# Reshaping a three-helix contact surface on an N-acetyltransferase: a case study

The target is a RimJ/RimL family protein N-acetyltransferase from Streptomyces, and the sequence shown may be one domain of it.

Target sequence: MTVSPHPAHHVGPLVTARLVLRRVRSGDVAAVTRLWTDPLVRQHLGGPVIESVVRIRQRRIVGAPGFHAVVRAEDGVLVGLVTVEDGARNGETEVSYQFLPEHWGQGYAREAVDAVVARVLEGAPSVVALTQEANHPSRRLLEAVGFEHAESFVEWDARQVLYRRRA

Starting binder, 80 residues: MSEEEVDKKAEKIVRLFEQFVSGDEDLSIEKLKEKVKKLLEKDPERVFERAMKKVKKSGNKKVMRAFRKFFFGPLVKFFS

Co-folded model of the target and the binder:
Amino acid sequence: MTVSPHPAHHVGPLVTARLVLRRVRSGDVAAVTRLWTDPLVRQHLGGPVIESVVRIRQRRIVGAPGFHAVVRAEDGVLVGLVTVEDGARNGETEVSYQFLPEHWGQGYAREAVDAVVARVLEGAPSVVALTQEANHPSRRLLEAVGFEHAESFVEWDARQVLYRRRA
Amino acid sequence: MSEEEVDKKAEKIVRLFEQFVSGDEDLSIEKLKEKVKKLLEKDPERVFERAMKKVKKSGNKKVMRAFRKFFFGPLVKFFS
Repeated sequence: MTVSPHPAHHVGPLVTARLVLRRVRSGDVAAVTRLWTDPLVRQHLGGPVIESVVRIRQRRIVGAPGFHAVVRAEDGVLVGLVTVEDGARNGETEVSYQFLPEHWGQGYAREAVDAVVARVLEGAPSVVALTQEANHPSRRLLEAVGFEHAESFVEWDARQVLYRRRA
Repeated sequence: MSEEEVDKKAEKIVRLFEQFVSGDEDLSIEKLKEKVKKLLEKDPERVFERAMKKVKKSGNKKVMRAFRKFFFGPLVKFFS
């Protein structure tokens, strides 16, 4: 009897046209910390992460399963983070992503998320993403990579929209 | 900080997340962040680890989800 092979959050190294997605390394921590503290990045995420939680995350992020550094293949610059969480919402795999503002407008998020989702769907029947209703850039990205609006509700003091993509 | 004090602060954190997921309008995200910040001022790693153990032991999936998102997960993402 074959057990289902790998957790959905185990994506492994992925290579796209311009990007390498891999486990977070110690050299990435400064850039990843900016994703947690930059007000533009956190605008629809409840603001900057509080300092004690930043330190808790910093101690655990290197090599953490489900956290993927998105790195530009040409020069090794970290442009973002894609997170995959198995069983996060009603047993479904959830994808999350954050990108540094200086790297917006280059199509990196679409390229990275599309690749991660394709890999997740090799081992899971569906994948979900949650974003605030007001986060129109995030909603446009999800629709562009094949997610469909599934549910709306209030959570975390904001209207949320849940998107789903099926295998 | 003593084991007793760590345990007490961890328990308070768990109760805050229970209150938050129950929909208590008196506990906004802003208030939750302030209260957690205070409970983590001293020995944040020890208090966090104890709270995580308590949340896991509780078996409450809504609390676990909120706890994980607060500490490790983004709620909503930016990109362009």

Every structure and every verdict below is the output of computation, not of experiment, so whether any of these designs really binds is unknown.

## 1. L40R

L40 sits in helix 2 of the binder, and the mutation replaces it with arginine. The L40R mutant is strongly disfavored by the calculation, and the parent sequence is kept.

In the parent sequence, L40 rests its apolar side chain against target S52. R40 still reaches S52, now through a hydrogen bond, and the binder's F72 gains a contact with target I56. Neither gain makes up for the change. A likely reason is that a long, charged side chain fits poorly where a compact, greasy one sat, with the apolar target residues V53 and I56 in the same region.

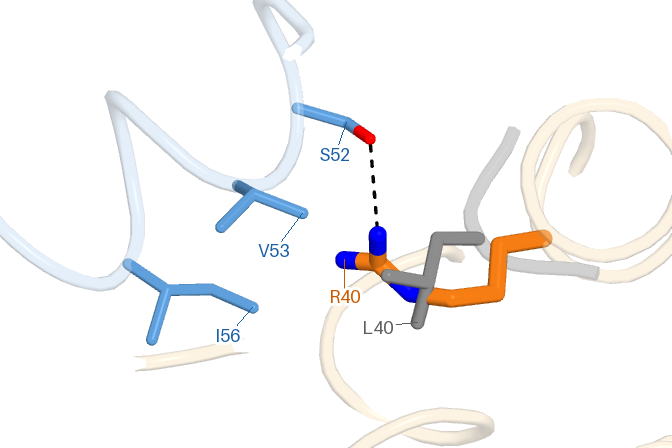
Close-up of L40R, with the old side chain in gray, the new one in orange and target residues S52, V53 and I56 in blue. Dashes in these pictures mark polar contacts in a single prediction; the text counts only contacts that most of the models share.

## 2. F48W + E49L

These neighbors lie in helix 3, facing a target helix. F48 becomes tryptophan and E49 becomes leucine. Together the mutations are disfavored by the calculation, so neither is carried forward.

The aromatic swap preserves its contacts: W48 lies against target I56 and R60, just as F48 does. The other mutation costs more on paper. E49 forms a salt bridge with target R60, while L49 has only a marginal contact there. New contacts from the binder's V36 and F70 to target I50 do not rescue the mutant. Losing a negative charge opposite an arginine probably contributes, but the pair was tried together, so the larger tryptophan may share the blame.

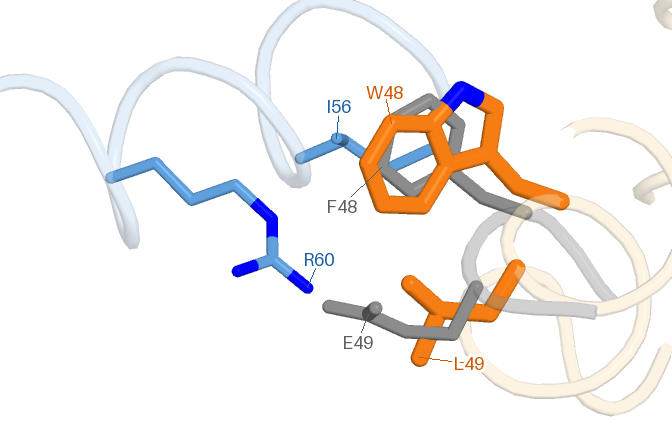
Close-up of F48W and E49L beside target residues I56 and R60.

## 3. G73R + L75F

G73 is in the loop before the last helix, and L75 is near the start of that helix. The mutant carrying arginine at 73 and phenylalanine at 75 is strongly disfavored by the calculation, and the parent sequence stands.

The contacts alone would not suggest this. G73 has little to do with the target beyond a slight approach to R57, whereas R73 forms salt bridges with target E85 and E94. F75 keeps the contact that L75 makes with target W156 and adds one with L45. One possible reason is that two much bulkier side chains strain a tight stretch of the binder, but the contacts do not show it, nor which mutation matters more.

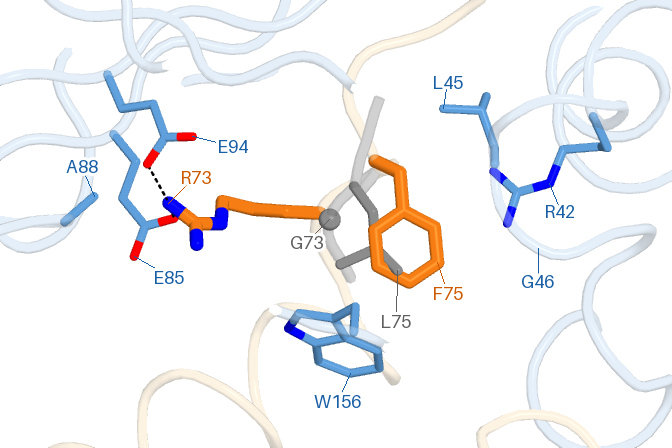
Close-up of G73R and L75F, with target residues including L45, E85, E94 and W156.

## 4. V76S

V76, in helix 5, touches target H44 and L45. Exchanging it for the smaller, polar serine is judged neutral by the calculation: the mutant is neither favored nor disfavored, and the parent sequence is retained.

S76 keeps its contact with L45 but loses the one with H44. The binder also shifts on the target, and its K69 gives up a contact with W156. That so little changes in the verdict suggests that the valine's apolar bulk contributes modestly here.

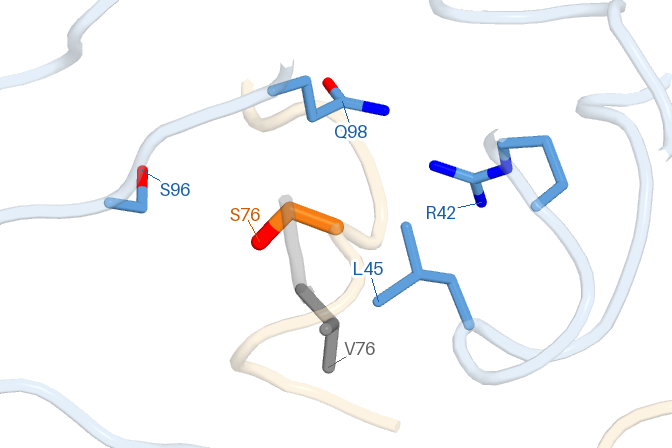
Close-up of V76S, with the old binder laid onto the new pose and target residues R42, L45, S96 and Q98 drawn.

## 5. I29Y

I29 is in helix 2, against target W156 and D157. Its replacement by tyrosine is favored by the calculation, and I29Y becomes part of the new parent sequence.

Y29 retains both contacts and extends to target G46. The hydrogen bond to D157 survives as well, as expected, since it comes from the binder's backbone and not from the side chain. Elsewhere, K77 gains a contact with target L45, while K33 loses its hydrogen bond to the backbone of P48. A larger aromatic side chain covering more of a surface that includes a tryptophan is the probable source of the predicted gain.

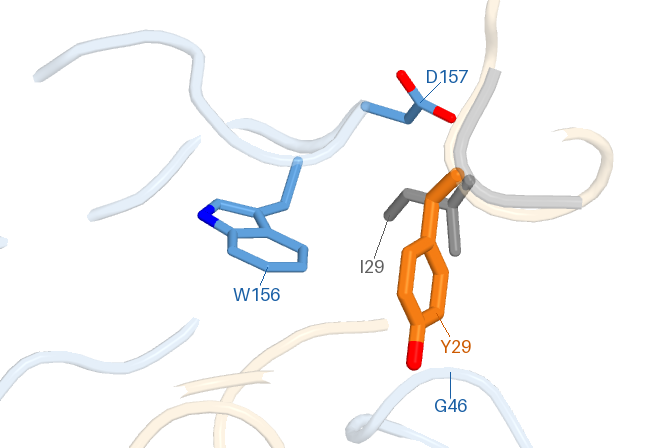
Close-up of I29Y among target residues G46, W156 and D157.

## 6. S80Q

S80 is the binder's last residue and only grazes target L45. With glutamine in its place, the calculation sees no real difference, and the parent sequence is unchanged.

The longer side chain finds no firm partner either; Q80 merely comes near target H44. A polar residue at a loose chain end, with no steady contact before or after, plausibly has little to offer or to lose.

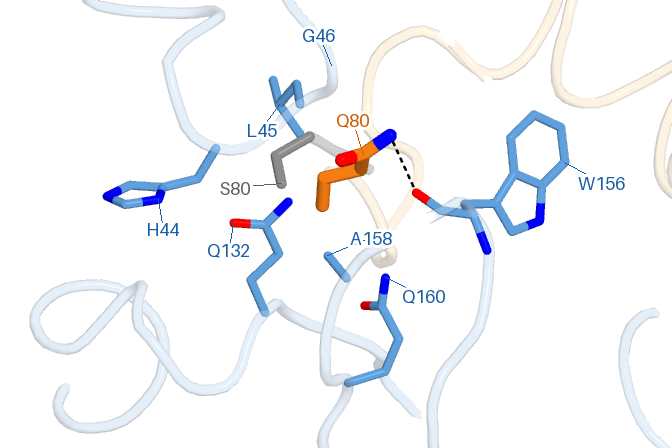
Close-up of S80Q, with nearby target residues including H44, L45 and G46.

## 7. K56S

K56, in helix 3, lies against M1 at the very start of the target chain. Shortening it to serine leaves the verdict level, neither favored nor disfavored, and the mutation is not adopted.

S56 loses the contact with M1 and has only a faint one with target V3. The binder's F70 also loses its contact with target W156. The lysine's contact with the target's first residue therefore seems to be worth little in the calculation.

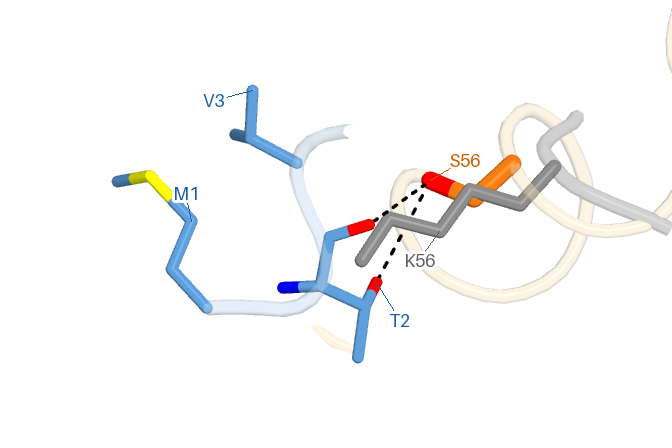
Close-up of K56S beside target residues M1, T2 and V3.

## 8. F72L + P74Q + S80D

This mutant changes the end of helix 4, the following loop and the last residue. The three mutations together are favored by the calculation, and all three enter the parent sequence.

F72 lies against target R60; L72 is smaller and has only weak contacts with R57, R60 and F67. P74 touches target F67 and T83, whereas Q74 sits against E85. D80 has no steady partner. The binder shifts, and contacts from K77 to L45 and from F78 to Y97 disappear. Polar glutamine may suit the neighborhood of charged E85 better than proline, but the mutations were not separated, so none can be credited alone.

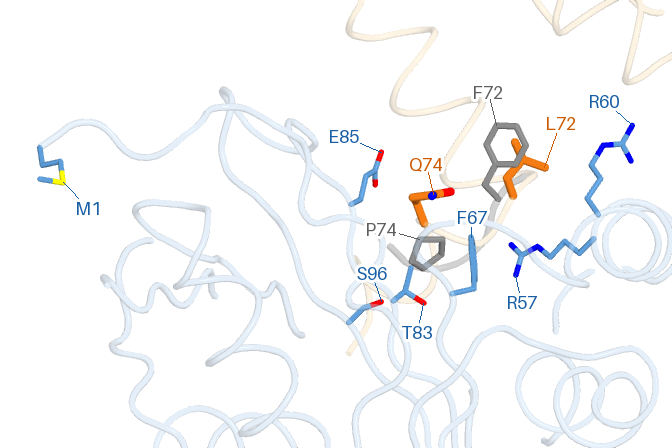
Close-up of F72L and P74Q, with target residues including R57, R60, F67, T83 and E85.

## 9. F78W

F78 is in helix 5 and, in the current parent sequence, has no steady contact with the target. The change to tryptophan is rated as equivalent by the calculation, and F78 stays.

W78 does not reach the target either. One aromatic residue replaces another away from the interface, which fits the flat result.

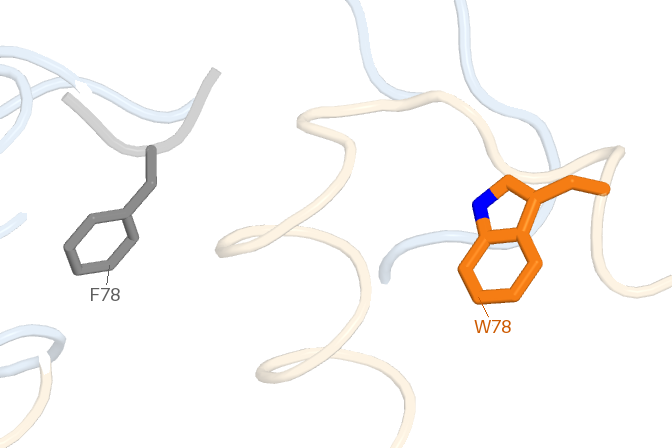
Close-up of F78W, with the old binder laid onto the new pose and no target residue near enough to be drawn.

## 10. A66G

A66, in helix 4, places its small side chain against target W156. Removing that side chain with glycine is neither favored nor disfavored by the calculation, so the alanine remains.

G66 is left with only a slight contact with W156, and the binder moves somewhat. Since a single methyl group is all that is lost, a small effect is unsurprising.

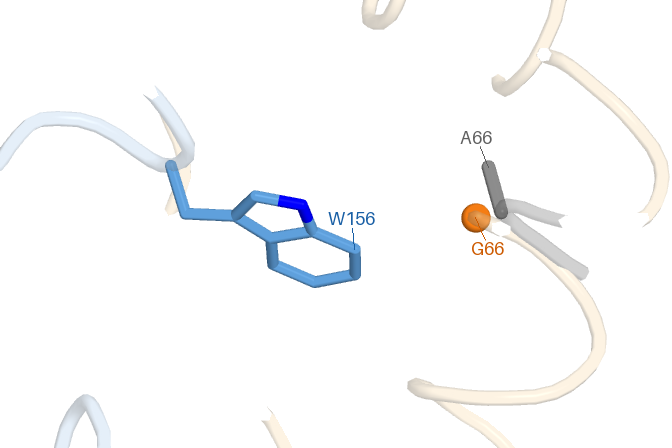
Close-up of A66G beside target residue W156.

## 11. V47I + R68A

V47 in helix 3 has no steady target contact, while R68 in helix 4 forms a salt bridge with target E85. The mutant with isoleucine at 47 and alanine at 68 is favored by the calculation, and both mutations are carried forward.

I47 remains without a target contact, and A68 has none. The salt bridge is gone, yet the pose shifts and the loop region gains: Q74 hydrogen-bonds to the backbone of target P65, and the backbone of L75 hydrogen-bonds to E85. Removing a long, charged side chain may leave room for this arrangement, though the trial cannot separate R68A from V47I.

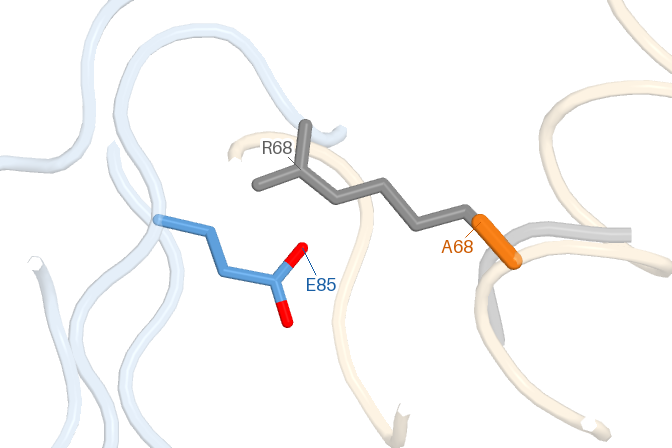
Close-up of R68A beside target residue E85.

## 12. K61W + M64Q

Both residues are in helix 4, and neither touches the target steadily. Changing K61 to tryptophan and M64 to glutamine leaves the calculated verdict where it was, and the parent sequence is kept.

W61 and Q64 also lack steady target contacts. The only reported gain is elsewhere, where the binder's E45 settles against target R59. Mutations outside the contact surface would be expected to matter little unless they disturbed the fold.

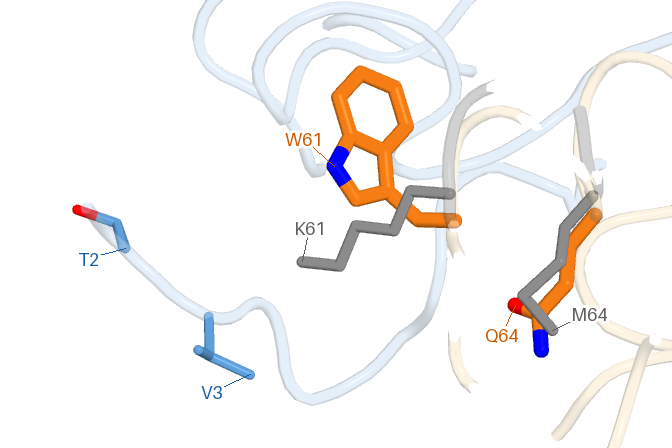
Close-up of K61W and M64Q, with target residues T2 and V3 drawn.

## 13. E45Q + Q74Y + F79Y

This mutant alters helix 3, the loop and helix 5 at once. The combination is strongly disfavored by the calculation, and the parent sequence survives intact.

E45 forms salt bridges with target R59 and R60; neutral Q45 has no steady contact. Q74 touches F67, T83 and E85 and hydrogen-bonds to the backbone of P65; Y74 loses all of this. Y79 gains only a slight approach to L45. The pose shifts, and E49 loses its salt bridge with R60, K33 its contact with I50, and L75 its backbone hydrogen bond to E85. Loss of negative charge facing two arginines is a likely contributor, but the shares of the three mutations remain unknown.

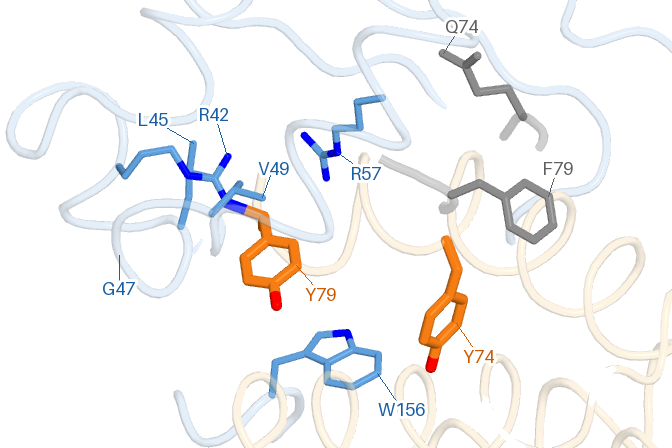
Close-up of Q74Y and F79Y, with the old binder laid onto the new pose and target residues including L45, G47, R57 and W156 drawn.

## 14. R65K + A66V

These adjacent residues in helix 4 face target A88 and W156. With lysine at 65 and valine at 66, the calculation registers no meaningful change, and neither mutation is adopted.

R65 hydrogen-bonds to the backbone of A88. K65 loses that bond and sits near R89, a like charge. V66 keeps the contact that A66 makes with W156, and E45 gains one with R59. The lost hydrogen bond may be offset by something else or may simply count for little; the contacts do not decide.

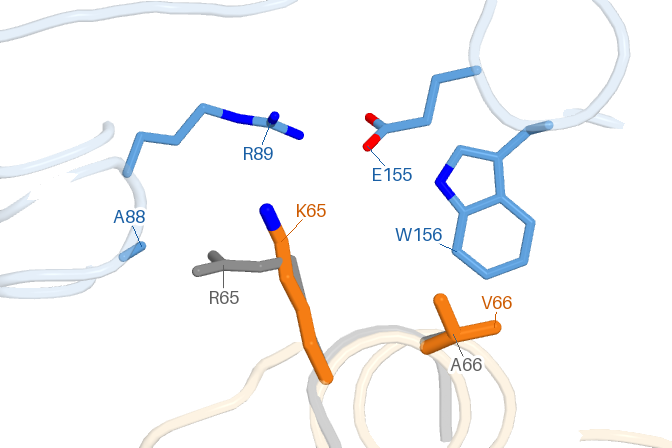
Close-up of R65K and A66V, with target residues A88, R89, E155 and W156.

## 15. M64W + R65V + F71D

All three residues are in helix 4. The mutant with tryptophan at 64, valine at 65 and aspartate at 71 is strongly disfavored by the calculation, leaving the parent sequence as it was.

W64 gains a contact with target P5, and V65 gives up R65's hydrogen bond to the backbone of A88. F71 lies against target V53 and I56; D71 abandons them for a salt bridge with R60. The pose shifts, L40 loses S52, F48 loses R60, and E45 trades its salt bridge with R60 for a contact with R59. Placing a charge where an aromatic ring met apolar residues is the likeliest problem, although the mutations came as a set.

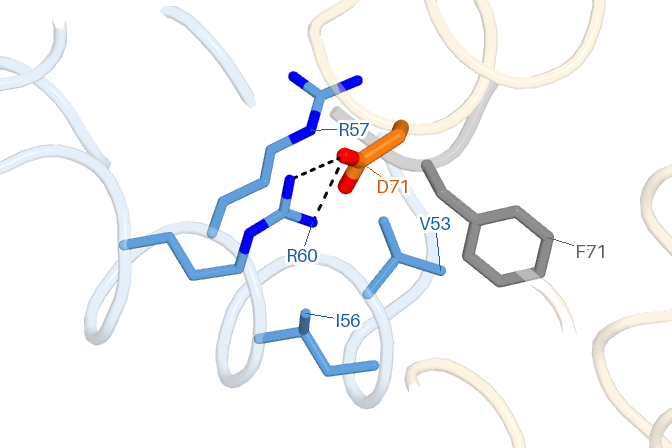
Close-up of F71D beside target residues V53, I56, R57 and R60.

## The final design

The best design is the parent sequence left after the last trial. It combines I29Y, V47I, R68A, F72L, P74Q and S80D, is strongly favored over the starting binder by the calculation, and has a confidently predicted interface.

Final binder: MSEEEVDKKAEKIVRLFEQFVSGDEDLSYEKLKEKVKKLLEKDPERIFERAMKKVKKSGNKKVMRAFAKFFLGQLVKFFD

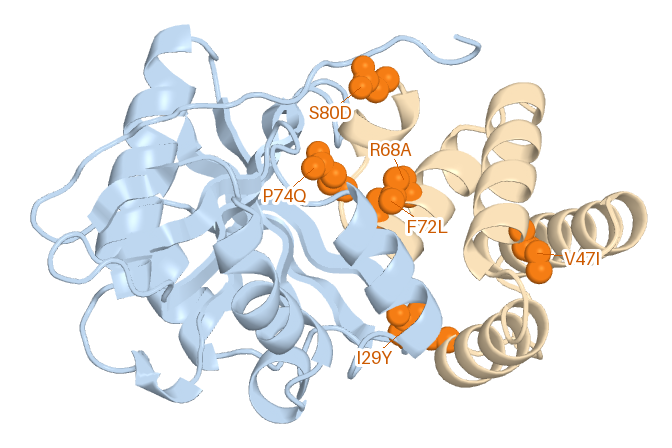
The whole final complex, with the target in pale blue, the binder in pale orange and the side chains that differ from the start shown as orange spheres.

## What this target wants from a binder

The predictions favor an apolar center. Binder L40 and F71 meet target S52, V53 and I56, and charge should be kept out of both positions: L40R fails alone, and F71D fails within a set. An aromatic residue at 48 suits I56 and R60.

Around that center, the predictions favor negative charge facing the target's arginines. E45 and E49 pair with R59 and R60, and both mutants that neutralize one of them lose ground, though always alongside other mutations.

Near W156 and D157, a large aromatic residue at 29 is the clearest gain, because I29Y was tested alone. Position 66 is more tolerant: glycine changes nothing noticeable, nor does valine paired with R65K.

In the loop, glutamine at 74 suits the surroundings of P65, F67, T83 and E85, while tyrosine there appears only in a failing combination. Bulk at 73 and 75 together is best avoided. A salt bridge is no guarantee of predicted improvement: R68 gives one up in a favored mutant, and R73 gains two in a disfavored one. Finally, changes at 56, 76 and 78 barely register, so effort is better spent on the positions above.